# Mutating a helical minibinder against an anticodon binding domain

An asparagine on a helix of the target reaches both helices of the starting binder, and is flanked by nonpolar side chains and an arginine. The target is an anticodon binding domain protein from Rhabditida, possibly just one domain of it, and the binder is a 67-residue minibinder.

Target sequence: MVDLRFNTTFQAKIIRIHESVNAYAREVKNKLYSEGFEVEFDEYCPDTLNKQIRRAMQAQFNFILVVGQKEMKNSTVNVRTRDNQGRREVHLDELIAIFRRLEAEYTKECDVLPF

Starting binder: SQKEIEALEAKNEILEIILEILHRFLENNPGASSSIKKIVERMIDMIDEMIYDYLEEYEKALIAANQ

The predicted pose of the binder on its target:
Amino acid sequence: MVDLRFNTTFQAKIIRIHESVNAYAREVKNKLYSEGFEVEFDEYCPDTLNKQIRRAMQAQFNFILVVGQKEMKNSTVNVRTRDNQGRREVHLDELIAIFRRLEAEYTKECDVLPF
Amino acid sequence: SQKEIEALEAKNEILEIILEILHRFLENNPGASSSIKKIVERMIDMIDEMIYDYLEEYEKALIAANQ
């Protein structure tokens, strides 16, 4: 009964609403990557938003990070999980802190830990 | 349901078309007055918000369909 969602680093997919914010989406990817997190962004994706969301859910990304004009202006991302259906605009620095906390919690759940 | 998913997808396709038209307006009309540009930018923000509402419903429908 292994939850494959947690067998590697946290995986996130960035989906931008419109190509006009591609530079910001790349900045988000680069910042998360520099902090040690795996993140995917396909800047030249020809797919509609519907297809991108569906494919990200089918690929079982832990997090879907949506960015539009508001997020670009505020230095935020709209954070969505497969199980969490609420909208949540989160500043990029806060997102990194959340990812750090989840990473620590995931390690404590591992069977090989000394407790 | 599948019919609900198809209806949501059709509605969002309209939102994406409108969004592209608004962005193309800004790109093709750099000489437009700042008042007109601000109105179009506010319309883009409104469409973005509608897309976020759509995403919430769409993700829920996809999860339900996969269970």
């Amino acid at each position: 009964m292994v939850d494959l969602r947690f067998n590697t680093t946290f995986q996130a997919k960035i989906i931008r609403i419109h190509e006009s914010v591609n530079a910001y989406a790349r900045e988000v990817k680069n910042k998360l990557y520099s902090e040690g997190f795996e993140v995917e962004f396909d800047e030249y994706c020809p797919d509609t938003l519907n297809k991108q969301i569906r494919r990200a859910m089918q690929a079982q990304f832990n997090f879907i990070l949506v960015v539009g004009q508001k997020e670009m202006k505020n230095s935020t991302v709209n954070v969505r999980t497969r199980d969490n259906q609420g909208r949540r605009e989160v500043h990029l620095d806060e997102l990194i802190a959340i990812f750090r906390r989840l990473e620590a919690e995931y390690t404590k759940e591992c069977d090989v830990l000394p407790f | 349901s599948q019919k609900e998913i198809e209806a949501l997808e059709a509605k969002n396709e309209i939102l994406e078309i409108i969004l592209e038209i608004l962005h193309r307006f800004l790109e093709n009309n750099p000489g437009a007055s700042s008042s007109i540009k601000k109105i179009v930018e506010r319309m883009i923000d409104m469409i973005d918000e509608m897309i976020y509402d759509y995403l919430e419903e769409y993700e829920k429908a996809l999860i339900a369909a996969n269970q």

All structures and effects on binding are computed, not measured, and reflect a predictive model's assessment of the interface. Each mutant is made from the template, the best design so far, and its mutations are carried forward only if it outperforms that template.

## N12R

Problem: N12, in the binder's first helix, hydrogen bonds to that asparagine, target N50. How does arginine fare here?

Solution: The mutant underperforms in silico. R12 rests against target T48 and N50 without the hydrogen bond, and binder E9 and E16 lose their hydrogen bonds to target N50 and L49. The long side chain probably crowds this polar network.

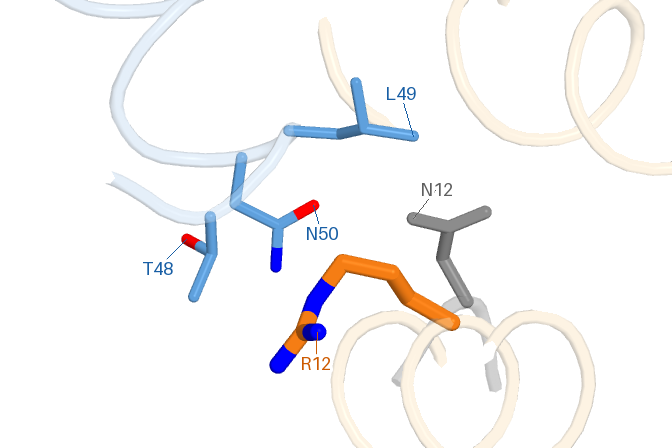
N12R near target T48, L49 and N50, with the old side chain gray, the new one orange and target residues blue. Dashes in these pictures mark polar contacts in a single prediction; the text follows the consensus of the predictions, so the two can differ.

## I51A

Problem: I51, in the binder's second helix, lies against target I17. What follows from trimming it to alanine?

Solution: The modelled interaction is about the same, and the template stays. A51 still touches target I17, which may be why the lost bulk matters little.

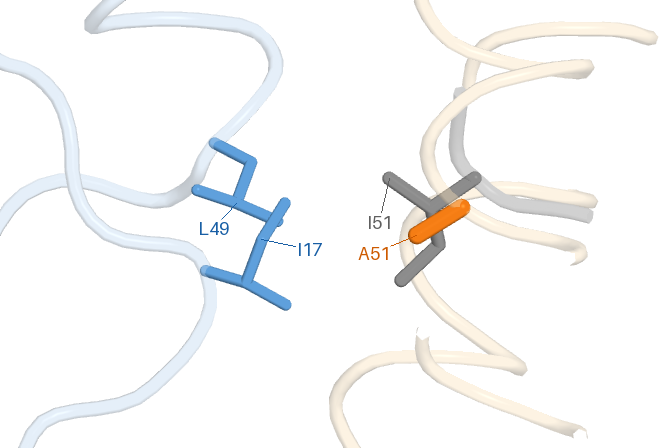
I51A beside target I17 and L49.

## N12S and L55M

Problem: Binder N12 hydrogen bonds to target N50, while L55, in the second helix, meets target L49, I53 and V66. What do serine and methionine do together?

Solution: This mutant is superior by the score and becomes the template. S12 keeps the hydrogen bond, M55 touches target I53 and V66, and binder I51 takes up the contact with target L49. The packing may settle more comfortably, but neither mutation can be credited alone.

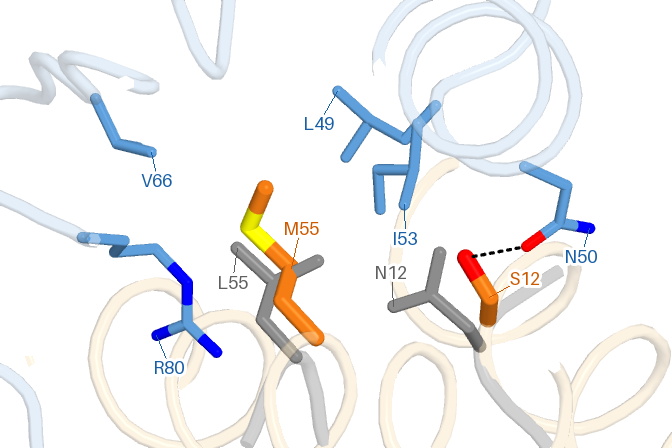
N12S and L55M with target L49, N50, I53, V66 and R80.

## E59D

Problem: E59, in the second helix, touches target M57 and forms a salt bridge with target R80. Does the length of this acid matter?

Solution: The modelled interaction gets weaker. D59 keeps the salt bridge but trades target M57 for N84, suggesting that glutamate's extra methylene supplies useful packing.

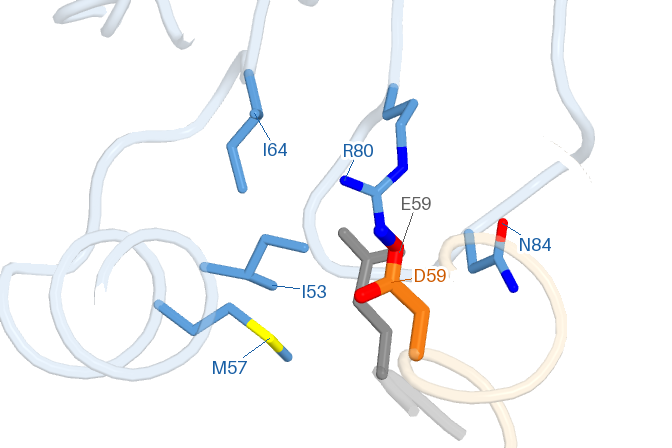
E59D among target M57, R80 and N84.

## E56Q

Problem: Second-helix E56 leans on Q85 in a target loop. What happens when its acid becomes an amide?

Solution: The mutant is level with the template by the score. Q56 makes a backbone hydrogen bond with target N84, and the charge appears dispensable in this template.

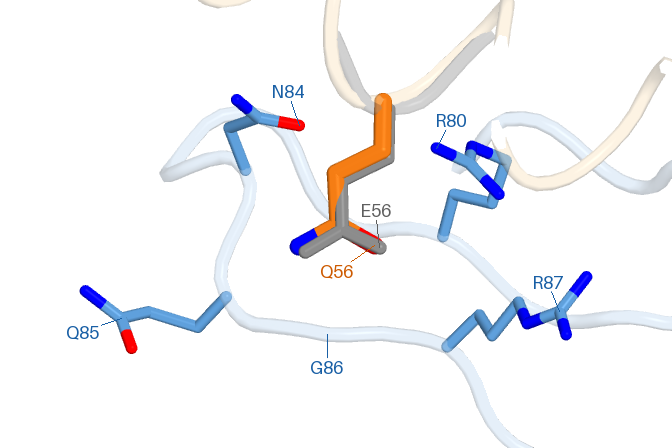
E56Q near target N84 and Q85.

## E20Q

Problem: First-helix E20 hydrogen bonds to target H18 and sits near the like charge of target E19. How does neutral glutamine compare?

Solution: Little changes in silico. Q20 keeps the hydrogen bond and removes the pairing of negative charges, so that repulsion is probably mild.

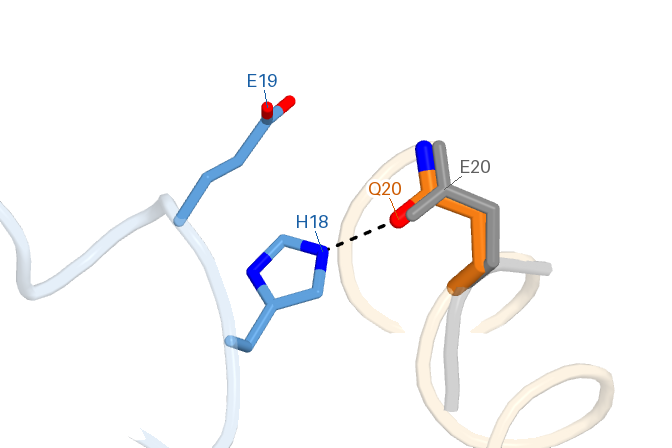
E20Q beside target H18 and E19.

## E56A and L62R

Problem: Binder E56 touches target Q85, and L62, late in the second helix, rests on target R54 and M57. What comes of alanine and arginine at these positions?

Solution: The modelled interaction holds steady. A56 only grazes target R80, while R62 exchanges leucine's packing for a hydrogen bond to the backbone of target M57. Elsewhere the second helix gains contacts and the first loses some, changes that may cancel.

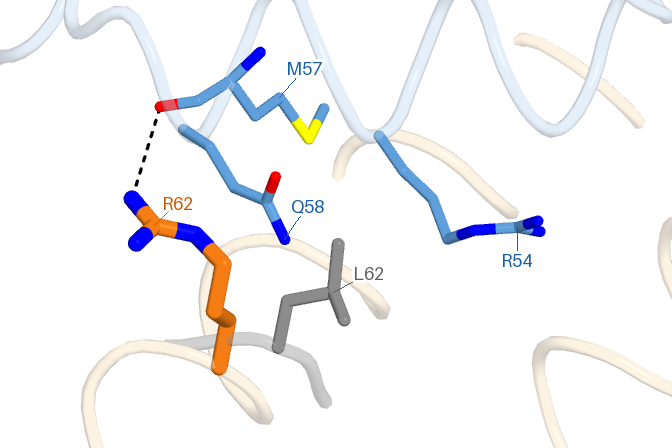
L62R with target R54, M57 and Q58.

## M55W

Problem: Binder M55 sits against target I53 and V66. How does tryptophan do on this nonpolar patch?

Solution: It ties with the template in silico, so methionine stays. W55 also reaches target I15, L49, I64 and R80, but binder Y52 loses its hydrogen bond to the backbone of target G68. The ring seems to fit, with its wider coverage perhaps offset by disturbed neighbours.

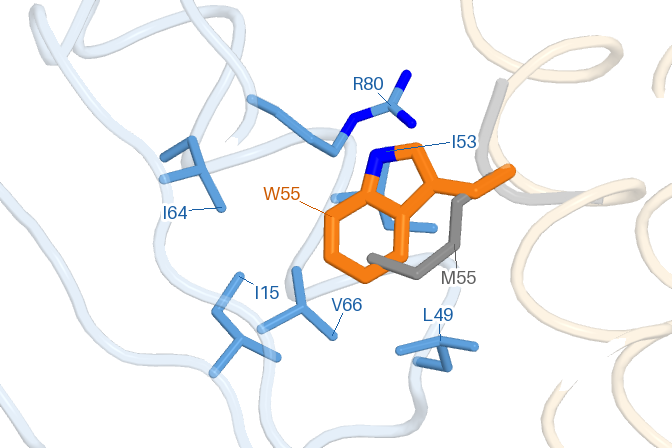
M55W among target I15, L49, I53, I64, V66 and R80.

## K60Q and I63P

Problem: Near the binder's C terminus, K60 touches target Q85 and I63 touches target M57. What is the effect of glutamine and proline?

Solution: The mutant is inferior by the score. Neither new residue keeps a steady contact, and binder L62 comes away from target R54. Proline lacks a backbone NH and may distort the helix end, though its effect is not separated from that of K60Q.

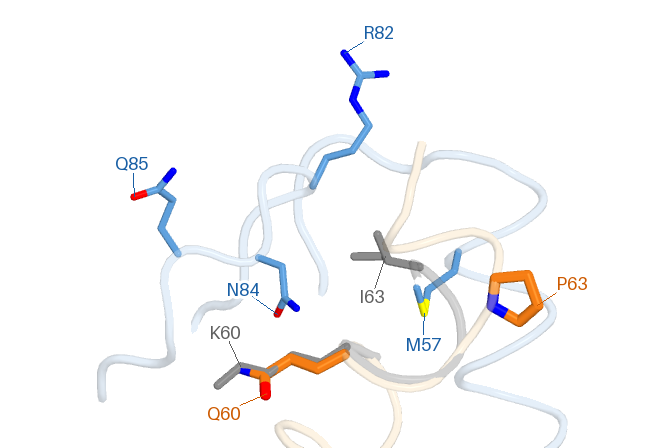
K60Q and I63P near target M57 and Q85.

## D48T

Problem: Second-helix D48 touches target I17 and hydrogen bonds to the backbone of target Q69. Where does threonine leave the design?

Solution: The two designs are comparable by the score. The threonine stays against target I17 without the hydrogen bond, which suggests that this bond alone contributes little.

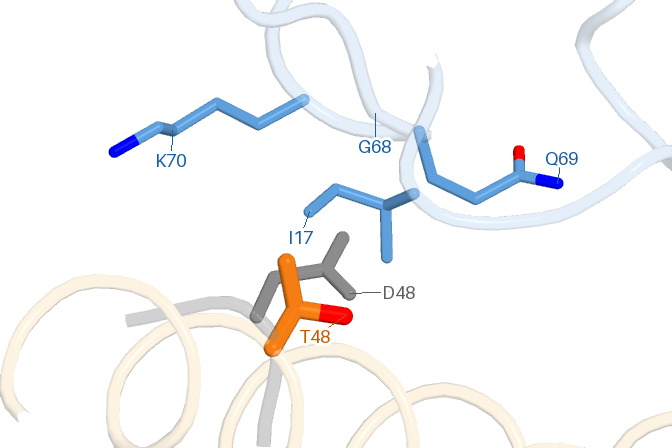
D48T with target I17, G68, Q69 and K70.

## E56S

Problem: Binder E56 still lies against target Q85. What does a small hydroxyl side chain do here?

Solution: The modelled interaction is essentially unchanged. S56 hydrogen bonds to target R80 and makes a backbone hydrogen bond with target N84. Such bonds may merely replace bonds to water, consistent with the tolerance of glutamine and alanine here.

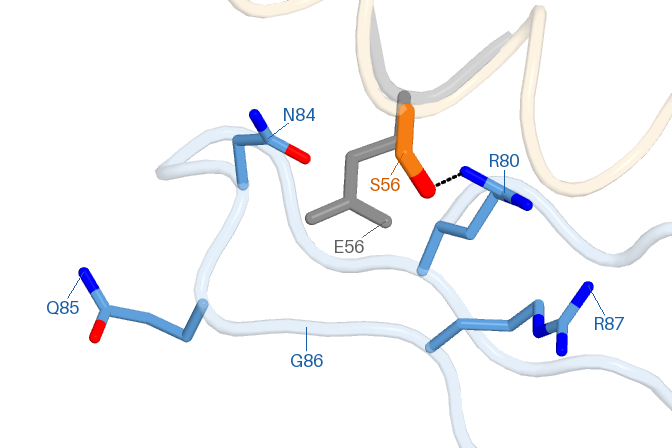
E56S near target R80, N84 and Q85.

## Y54T

Problem: Y54, in the second helix, hydrogen bonds to target N50. How does the much shorter threonine perform?

Solution: The mutant outperforms in silico and is the new template. T54 has no lasting contact with the target, but binder E13 now touches target T48, and binder Y52 gains a backbone hydrogen bond with target R80. The benefit seems indirect: removing the ring may let the helices seat better.

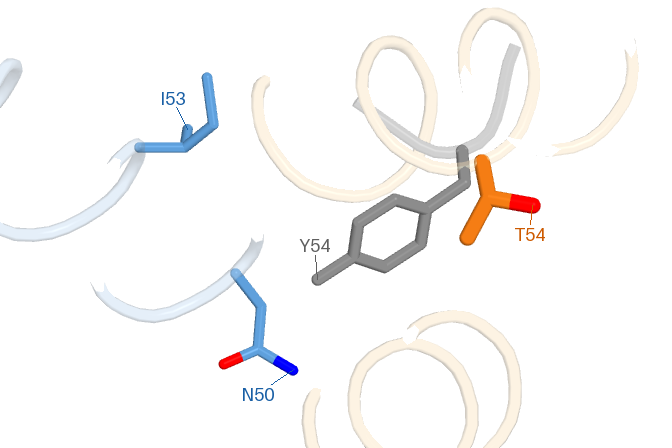
Y54T near target N50 and I53.

## I51K and L62M

Problem: Binder I51 lies against target I17 and L49, and binder L62 against target R54 and M57. What happens with lysine and methionine in their places?

Solution: The modelled interaction gets far weaker. K51 keeps the same neighbours, M62 loses target M57, and binder E9 and E16 lose contacts with target N50 and L49. A charge amid nonpolar side chains is a plausible cause, since alanine is tolerated at 51, but L62M may share responsibility.

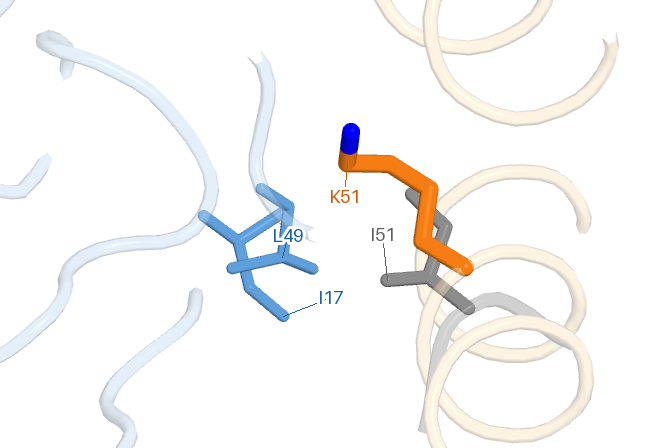
I51K beside target I17 and L49.

## L19M and E59D

Problem: First-helix L19 touches target H18, while binder E59 now meets target I53 and M57 and pairs with target R80. How do methionine and aspartate fare together?

Solution: This mutant is far inferior by the score. M19 still touches target H18. D59 keeps target M57 and the salt bridge but loses target I53, and binder E9 parts from target N50. Reduced packing by aspartate again looks costly, although L19M or the changed template may deepen the loss.

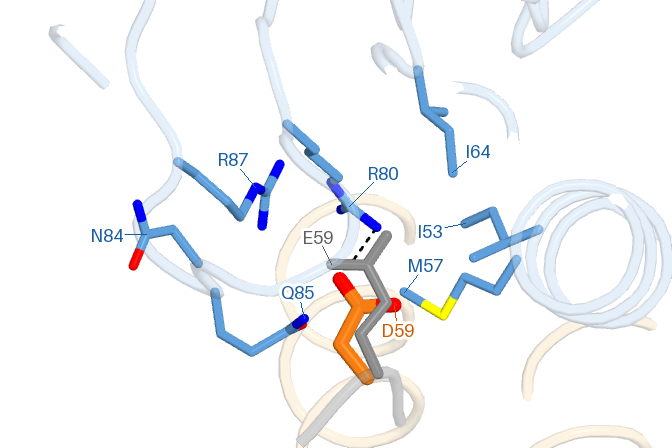
E59D among target I53, M57 and R80.

## E16D

Problem: First-helix E16 lies along target T48 and L49 and hydrogen bonds to the latter's backbone. What does shortening it do?

Solution: The mutant underperforms in silico. D16 merely touches target L49, probably because its carboxylate can no longer reach the backbone.

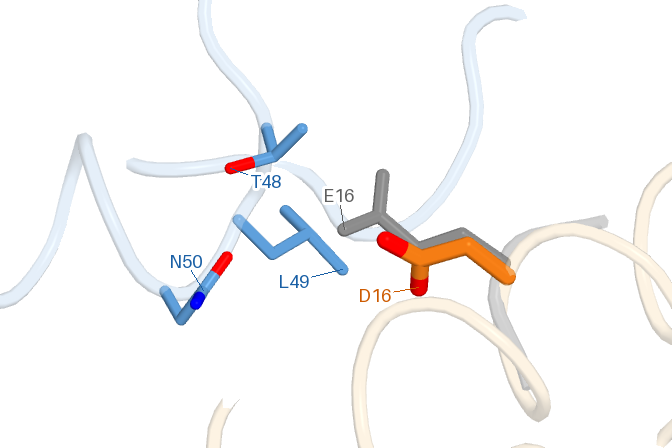
E16D with target T48, L49 and N50.

## E16K

Problem: Binder E16 has the same contacts with target T48 and L49. What about a long side chain of opposite charge?

Solution: The modelled interaction weakens. K16 leaves those residues for target H18. Lysine cannot accept a hydrogen bond from a backbone NH, so this position appears to need both reach and an acceptor.

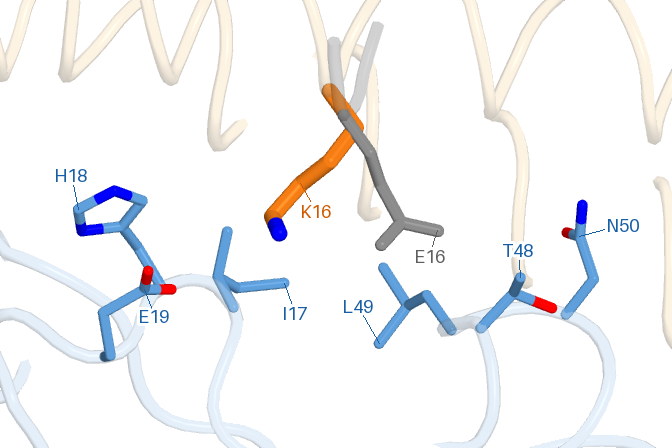
E16K near target H18, T48 and L49.

## Y58M and E59R

Problem: Second-helix Y58 touches target N50 and hydrogen bonds to target R54, while binder E59 meets target I53 and M57 and pairs with target R80. How do methionine and arginine compare?

Solution: By the score, the mutant is inferior. M58 keeps only target N50. R59 retains target M57 and hydrogen bonds to the backbone of target T81, R82 and N84. These bonds apparently fail to repay the lost links to the target arginines, though either mutation could be responsible.

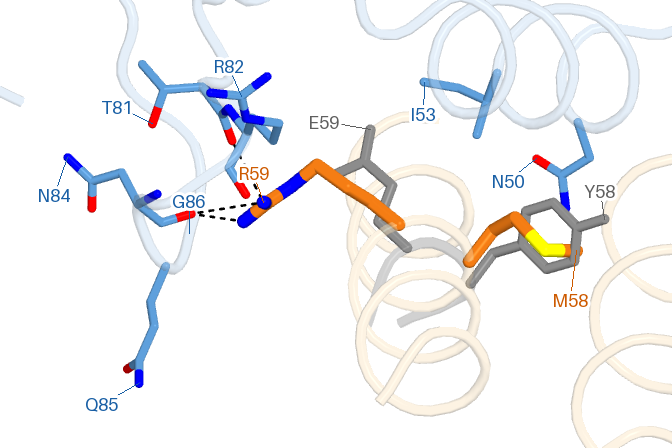
Y58M and E59R with target N50, I53, T81, R82 and N84.

## D48E

Problem: In the current template, binder D48 hydrogen bonds to the backbone of target Q69. What does an extra methylene change?

Solution: The modelled interaction gets stronger, and D48E joins the template. E48 keeps the bond and lies against target I17, G68 and Q69, despite nearing the like charge of target E71. Longer reach probably allows packing that neither aspartate nor threonine matches.

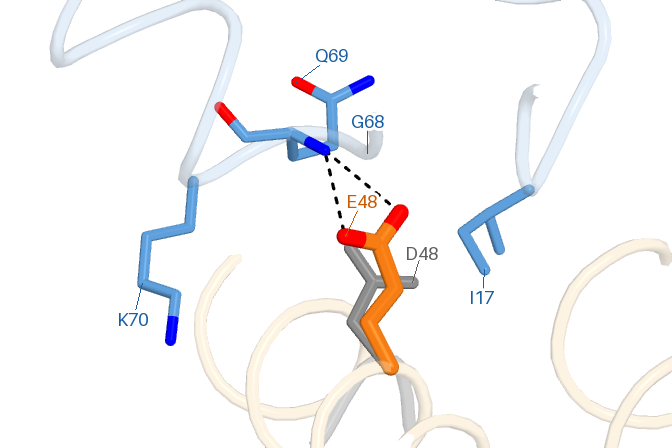
D48E beside target I17, G68 and Q69.

## D45G and Y52H

Problem: Second-helix D45 only brushes target Q69 and K73. Binder Y52 nestles among target I17, V66, E71, N78 and R87, hydrogen bonding to target E71 and the backbone of target G68. What results from glycine and histidine?

Solution: The mutant outperforms in silico, and both mutations are kept. G45 makes no steady contact. H52 retains most of the packing and the bond to target E71, loses target G68, and adds a side-chain hydrogen bond to target R80. Binder E56 gains a salt bridge with target R87. Histidine can both donate and accept hydrogen bonds, which may suit this spot, but its share of the gain is not isolated.

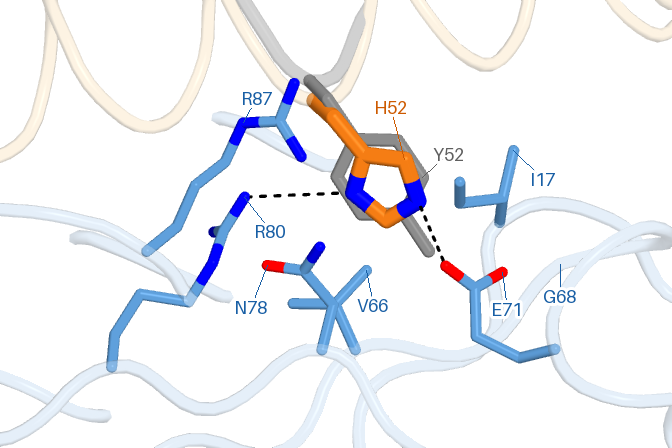
Y52H among target I17, V66, G68, E71, N78, R80 and R87.

## N12S, D45G, D48E, Y52H, Y54T and L55M together

The best design carries these six mutations. It is far superior to the starting binder by the score, and its interface is predicted with confidence.

Final binder: SQKEIEALEAKSEILEIILEILHRFLENNPGASSSIKKIVERMIGMIEEMIHDTMEEYEKALIAANQ

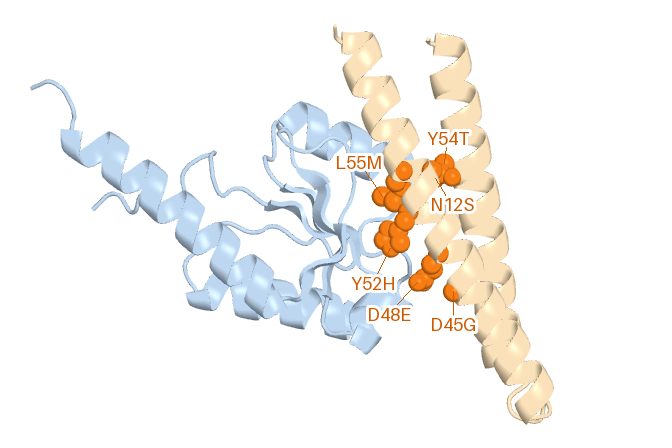
The final complex, with the target pale blue, the binder pale orange and side chains that differ from the start as orange spheres.

## What this target wants from a binder

The predictions favor glutamates that combine a polar bond with packing: binder E16 at the backbone of target L49, E48 at the backbone of target Q69, and E59 at target R80 and M57. Aspartate is inferior by the score at each position.

Around target N50, the favored designs have a small hydrogen-bonding residue at binder position 12, threonine rather than tyrosine at 54, and E9 and Y58 reaching target R54. Nonpolar side chains at binder positions 51 and 55 cover target I17, L49, I53 and V66, with some freedom in size, while binder L62 and I63 cover target M57. Histidine at 52, tested only alongside glycine at 45, links target E71 and R80, and binder acids at 49, 53 and 56 face target R87. Positions 20 and 56 tolerate the neutral replacements tried.

The predictions argue against arginine at binder position 12, lysine at 16 and shortening the key glutamates. On the less certain evidence of paired mutations, they also disfavor lysine at 51, methionine at 58 with arginine at 59, and proline at 63.